# Reading the interface of a ferredoxin minibinder

The target is a ferredoxin from cyanobacteria (Cyanophyceae). The site is mostly helical, with acidic and basic side chains alongside nonpolar ones.

Target sequence: MSEVSRLQETVNNLALQKIQRHIFLCADQTKPKCCSHEAGVESWNYLKRRLSELKLDQPNSDPSCLVFRTKANCLRVCCSGPILLIYPEGVWYQKATPEVIERIIQEHLLNNCLVEEYLFLHRCLPNSELQTDQVP

Starting binder, 75 residues: GSRERFAGLSLDEQIRALDLLERSSEPEDAYRFRLARRFYERRRRMPASRRRPNARTGRRERVIEEEVEAAIRAA

This is the structural model for those sequences.
């Protein structure tokens, strides 16, 4: 099996083209600048468990709800952590403890309402203007 | 079993059930029931004319209902 075929299988198995939201959490840092290493690990484990329990991270459940999650070593915001970022909305949350993460899940992910108490930046990224290769 | 399902309970009964689940859960599991209880309490305070019709349950409500039923099964 070629490397290209293996990538396409991975794309399909993870349903990468159907992701509705992508969460990045600063956790398990090599240098714990935004929060303690323990706080980051605790929050990451909570997020991972709750998304799994709610089947929000499963590509074959309800594709209109698919949420991807990535543990980031550093999001370059070195205070008031754990820092949690959600695209495509471009919403940045501070102090993302397990309780705050549960609020984000219930209010933001399930009810499309910002958790304004912990929000410190809201910047929706612009649409890409990338063009495909032109065929002569 | 034969008990009435959470979705079929009155709003006051739903709030009471969520309060009991919050109080009987480990701290790391209680957050979801506390927040769900507050959601239903806010709904109870709304005038009836402003409440969503129950013809279609929202995603947050469906998740709450499923989690309450799962918690009862595990007990």
């Amino acid at each position: 099996m070629s490397e290209v075929s293996r990538l396409q299988e991975t794309v399909n198995n993870l349903a990468l083209q159907k992701i509705q939201r992508h969460i990045f959490l600063c956790a398990d840092q090599t240098k714990p600048k935004c929060c303690s290493h323990e706080a980051g690990v605790e929050s990451w484990n909570y997020l991972k468990r709750r998304l799994s329990e709610l089947k929000l991270d499963q590509p074959n459940s309800d594709p209109s709800c698919l949420v991807f999650r990535t543990k980031a070593n550093c999001l370059r915001v070195c205070c008031s952590g754990p820092i949690l970022l959600i695209y495509p909305e471009g919403v940045w949350y501070q102090k993302a403890t397990p309780e705050v993460i549960e609020r984000i899940i219930q209010e933001h992910l399930l009810n499309n309402c910002l958790v304004e108490e912990y929000l410190f930046l809201h910047r929706c990224l612009p649409n890409s203007e990338l063009q495909t290769d032109q065929v002569p | 079993g034969s008990r009435e399902r959470f979705a079929g309970l009155s709003l006051d009964e739903q709030i009471r059930a969520l309060d009991l689940l919050e109080r009987s859960s480990e701290p790391e599991d209680a957050y979801r029931f506390r927040l769900a209880r507050r959601f239903y309490e806010r709904r109870r305070r709304m005038p009836a004319s402003r409440r969503r019709p129950n013809a279609r349950t929202g995603r947050r409500e469906r998740v709450i209902e499923e989690e309450v039923e799962a918690a009862i099964r595990a007990a």

All structures and changes in binding described here are computed, not measured. Each round makes a replacement in the binder and compares it with the baseline, the best design so far.

## Helices 2 and 3 against the target

Round 1. A36, in binder helix 2, grazes target Q106. Does A36Q improve complementarity at the interface?

Prediction: No, binding worsens greatly, and A36 stays. The variant cannot be placed reliably on the target, perhaps because glutamine needs more room than this position offers.

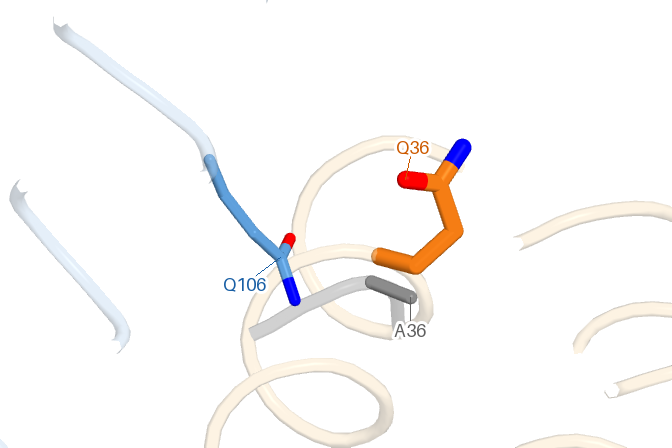
A36Q overlaid on the baseline pose near target Q106, with the old side chain gray, the new one orange and the target blue. Only one of the repeated predictions is pictured each time, with dashes for its possible hydrogen bonds; the discussion ignores those that don't recur across predictions.

Round 2. Y31, in helix 2, rests against target Y46, P98, E99 and E102. Suppose Y31N were introduced: what would happen to binding?

Prediction: Probably little change, and Y31 stays. Asparagine only brushes target E99 and E102, which suggests that the ring's broad packing is dispensable.

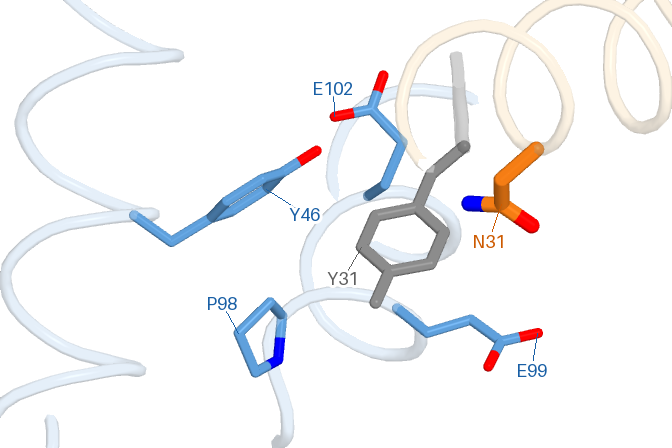
Y31N with target Y46, P98, E99 and E102.

Round 3. E67, in helix 3, forms a salt bridge with target R50, touches L54 and lies near E53. Does E67K leave binding intact?

Prediction: No, it severely impairs binding, so E67 stays. No dependable bound arrangement emerges. Reversing the charge plausibly turns attraction to target R50 into repulsion.

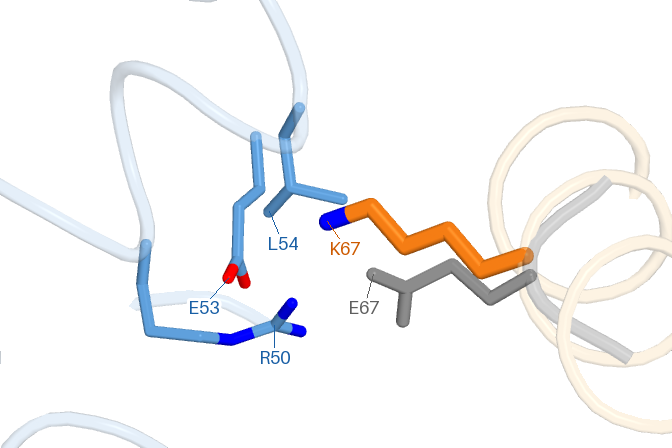
E67K overlaid on the baseline pose, with target R50, E53 and L54.

Round 4. R59, in helix 3, hydrogen-bonds to target S64 and lies against C65 and L110. How does R59Y affect recognition of the target?

Prediction: Recognition improves, and R59Y joins the baseline. Tyrosine loses the hydrogen bond but still meets target C65 and L110. An aromatic ring may suit this nonpolar patch better than a flexible, charged chain.

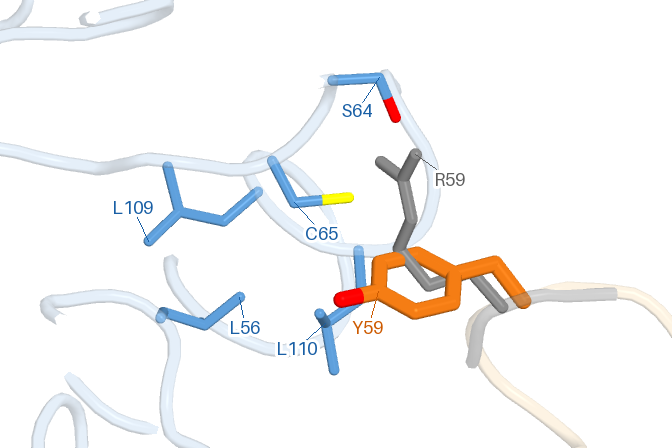
R59Y with target L56, S64, C65, L109 and L110.

Round 5. R60, in helix 3, hydrogen-bonds to target Q106 and nestles against Q106, L110 and N111. Does R60Q make the binder bind better?

Prediction: No, it binds far worse, and the baseline is unchanged. With no trustworthy placement on the target, there are no new contacts to explain the loss.

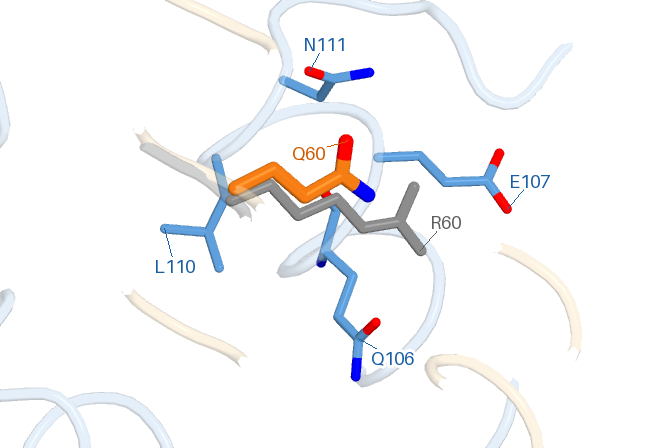
R60Q overlaid on the baseline pose, with target Q106, E107, L110 and N111.

## Helix 2 and its charged neighbours

Round 6. E28, in helix 2, has a backbone hydrogen bond with target R49. Does E28S improve complementarity?

Prediction: Yes, binding improves, and E28S is carried forward. Serine keeps the same bond, so the contacts do not account for the gain.

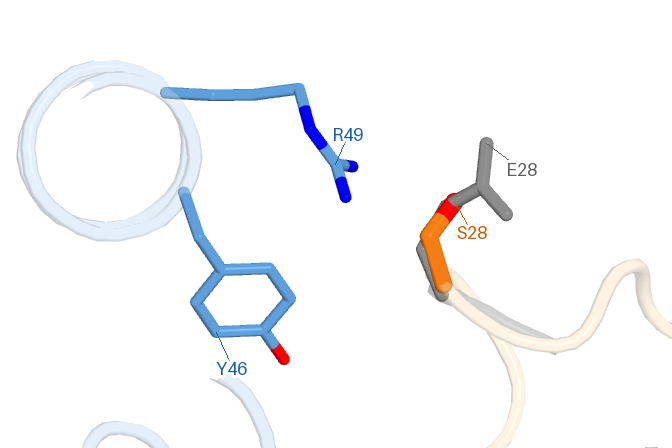
E28S with target Y46 and R49.

Round 7. L35, in helix 2, leans on target E102 and R103. Suppose L35A were introduced: how would binding respond?

Prediction: It would likely improve, and L35A enters the baseline. Alanine only skims target E102 and Q106, while binder R34 now lies against target E99 and binder R38 approaches the similarly charged target R103. Leucine's nonpolar bulk may be a poor match for these charged surroundings.

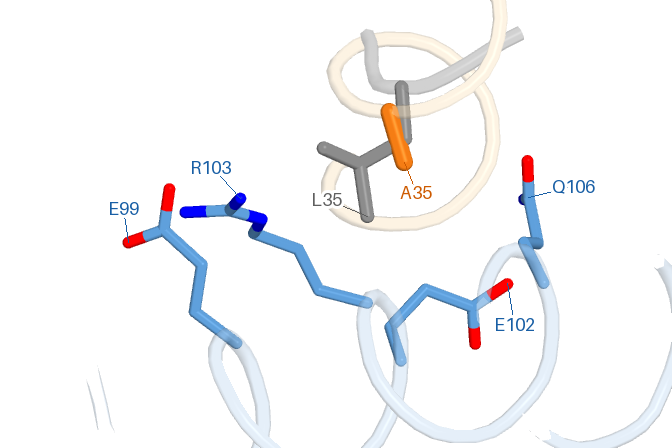
L35A with target E99, E102, R103 and Q106.

Round 8. R34, in helix 2, both touches target E99 and forms a salt bridge with it. Does R34K leave binding intact?

Prediction: Yes, essentially untouched, and R34 stays. Lysine keeps the bridge without the packing, suggesting that charge matters more than shape here.

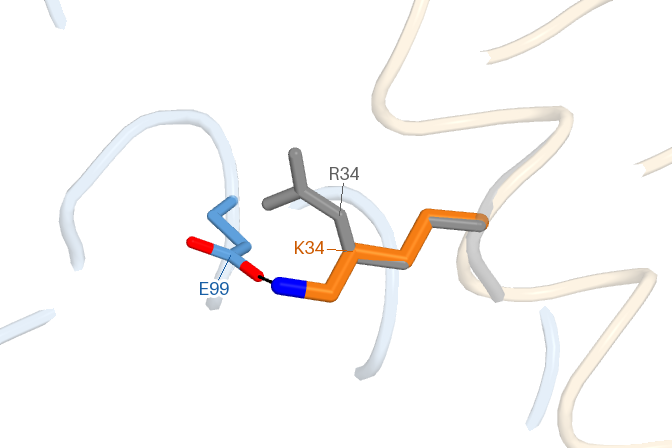
R34K beside target E99.

## Around target Y46 and R50

Round 9. Binder E67 pairs with target R50 and touches L54, with the acidic E53 and E102 nearby. What does E67N do to recognition?

Prediction: Recognition suffers badly, and E67 stays. No credible complex is found. Asparagine is polar but neutral, so losing the salt bridge probably outweighs any relief from the neighbouring acids.

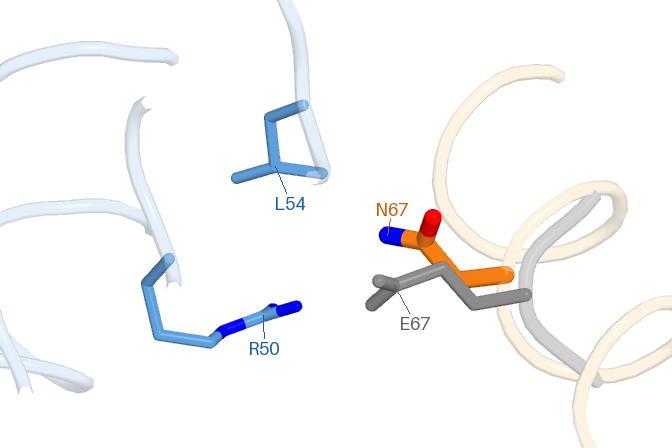
E67N overlaid on the baseline pose, with target R50 and L54.

Round 10. Binder E67 has the same contacts with target R50 and L54. Does E67G make the binder bind better?

Prediction: No, it binds far worse, and E67 remains. The binder's placement is again uncertain. Glycine can loosen a helix, but the loss of negative charge, shared by all three replacements here, is the likelier common cause.

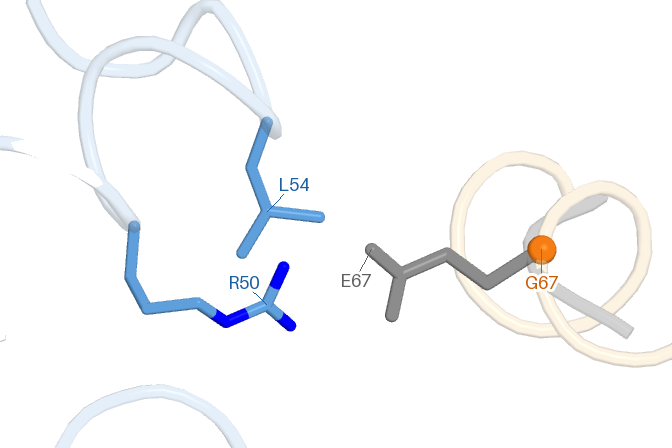
E67G with target R50 and L54.

Round 11. Binder Y31 still covers target Y46, P98, E99 and E102. Does Y31K improve complementarity with this patch?

Prediction: No, binding worsens sharply, and Y31 stays. Despite the nearby glutamates, no convincing complex forms. Since asparagine is tolerated on an earlier baseline, lysine's charge or long chain seems a likelier problem than the missing ring.

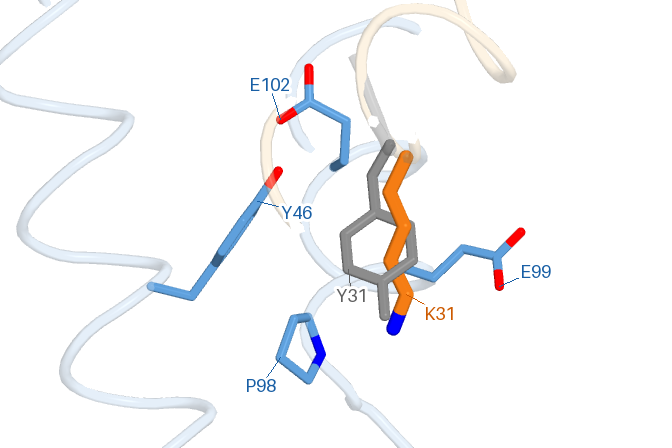
Y31K overlaid on the baseline pose, with target Y46, P98, E99 and E102.

Round 12. R32, in helix 2, forms a salt bridge with target E53, touches R50 and E102, and has a backbone hydrogen bond with Q106. It also sits near the positive charges of target R49 and R50. Suppose R32S were introduced: what would happen to binding?

Prediction: It would probably weaken, so R32 stays. Serine keeps the contacts with target E102 and Q106 but loses E53 and R50, and binder R34 loses its packing against target E99. Arginine's reach and salt bridge appear worth the nearby repulsion.

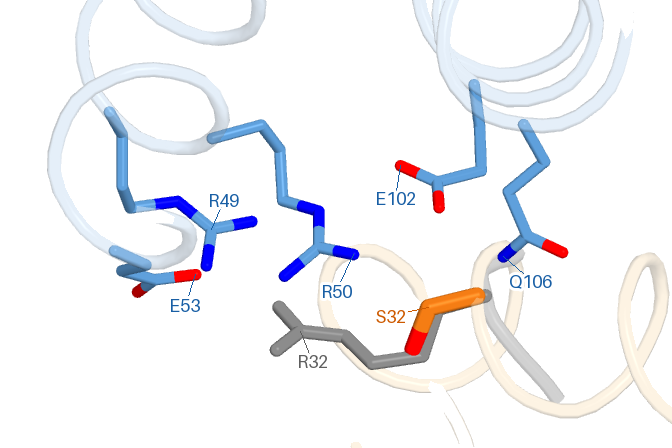
R32S with target R49, R50, E53, E102 and Q106.

## Along the target helix from E99 to N111

Round 13. R38, in helix 2, lies near another positive side chain, target R103. Does R38Y leave binding intact?

Prediction: No, it greatly impairs binding, and R38 stays. Tyrosine finds no lasting contact with the target. Removing a like-charge pair might be expected to help, so these contacts leave the loss unexplained.

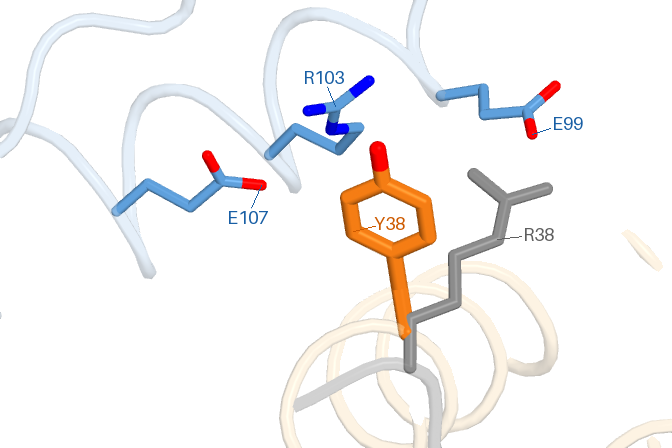
R38Y with target E99, R103 and E107.

Round 14. V63, in helix 3, sits against target L110. How does V63W affect recognition?

Prediction: Recognition suffers, and V63 stays. Tryptophan reaches target L54 as well as L110, and binder N54 and R56 gain hydrogen bonds to the target backbone at N111 and L110. However, binder R32 loses its salt bridge to target E53. The large ring may nudge the helices enough to cost more than it adds.

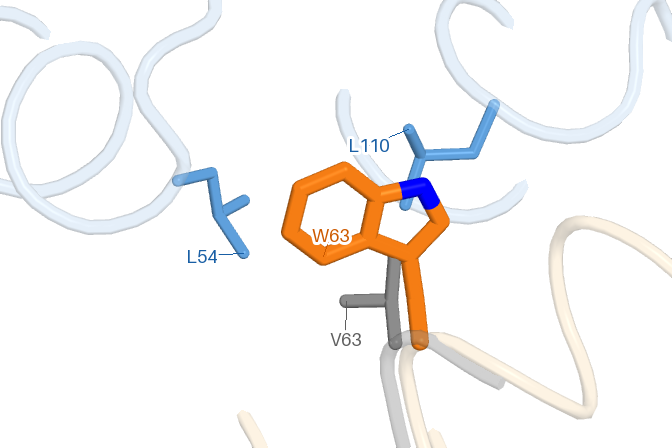
V63W with target L54 and L110.

Round 15. A35, in helix 2, lightly contacts target E102 and Q106. Does A35E make the binder bind better?

Prediction: No, binding stays about the same, and A35 remains. Glutamate lies against target E102 and R103 but approaches the acidic E99 and E107, while binder R34 loses its packing against target E99. These gains and costs may cancel.

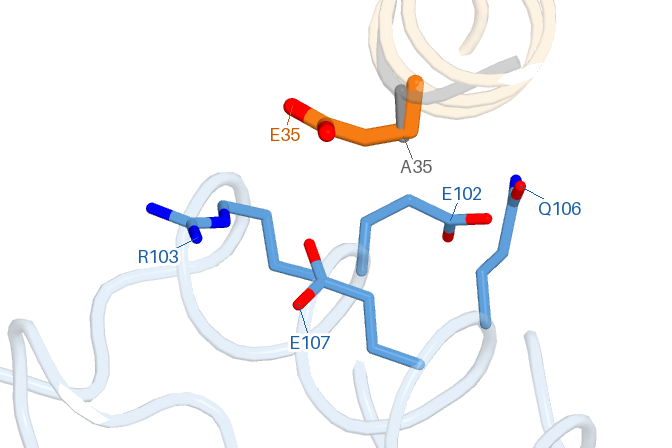
A35E with target E102, R103, Q106 and E107.

Round 16. Binder R60 hydrogen-bonds to target Q106 and touches Q106, L110 and N111. Does R60Q improve complementarity on the present baseline?

Prediction: Yes, binding improves, and R60Q is carried forward. Glutamine keeps those contacts and adds a hydrogen bond to target N111. Binder A35 settles against target Q106, binder A36 gains a backbone hydrogen bond with it, and binder R38 meets target R103, though binder E67 loses touch with target L54.

The added hydrogen bonds may explain the gain. The same replacement fares far worse in round 5, before R59Y+E28S+L35A, so its effect appears to depend on that background. No variant isolates which of the three matters.

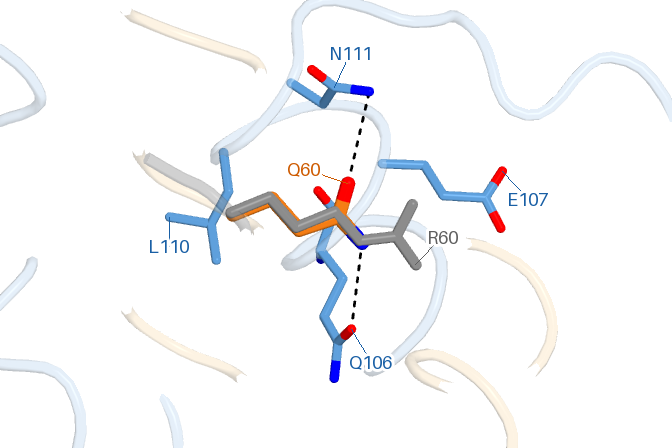
R60Q with target Q106, E107, L110 and N111.

Round 17. Binder Q60 hydrogen-bonds to target Q106 and N111 and rests against both, as well as L110. Suppose Q60D were introduced: what would happen to binding?

Prediction: It would probably weaken greatly, so Q60 stays. Aspartate scarcely reaches target Q106 and N111, and the binder shifts. Among other changes, binder Y31 gains a hydrogen bond to target E42, while binder R32 loses its packing against target R50 and its bond with Q106. Aspartate is shorter and lacks an amide donor, so it probably cannot sustain glutamine's hydrogen bonds.

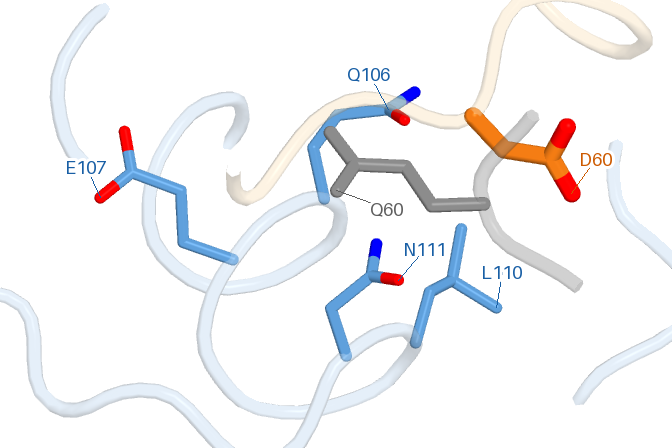
Q60D with target Q106, E107, L110 and N111.

## The whole interface

The best design carries E28S+L35A+R59Y+R60Q. It is predicted to bind far better than the start, with a confidently modelled interface.

Final sequence: GSRERFAGLSLDEQIRALDLLERSSEPSDAYRFRAARRFYERRRRMPASRRRPNARTGYQERVIEEEVEAAIRAA

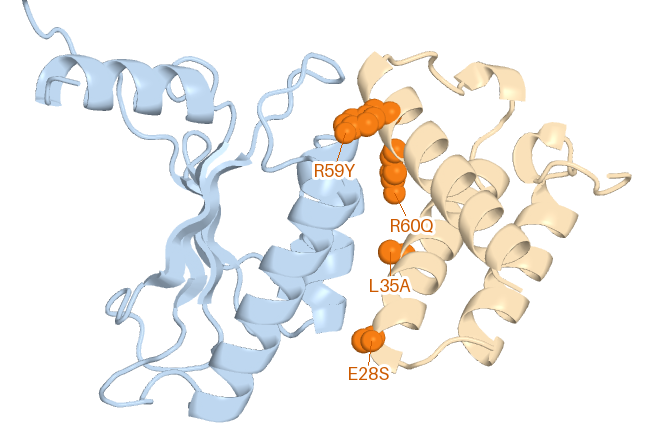
The final complex, with the target pale blue, the binder pale orange and side chains that differ from the start as orange spheres.

On binder helix 3, the predictions favor glutamate at 67 opposite target R50, tyrosine at 59 against target L56, C65 and L110, and a modest nonpolar side chain at 63 beside target L110. At 60 they favor glutamine bonded to target Q106 and N111, although this gain appears only with the other retained replacements present.

On helix 2, they favor arginine at 32 for target E53, serine over glutamate at 28, and arginine at 38, which in the final model forms a salt bridge with target E107. Either arginine or lysine at 34 can pair with target E99. Alanine suits 35 and 36 beside target Q106, with glutamate also tolerated at 35, and 31 accepts tyrosine or asparagine. Binder D29 pairs with target R49, but its importance is untested.

The predictions disfavor losing the acid at binder position 67, as well as lysine at 31, serine at 32, leucine at 35, glutamine at 36, tyrosine at 38, aspartate at 60 and tryptophan at 63. Overall, they favor preserving the salt bridges and fitting each side chain to the room and polarity around it.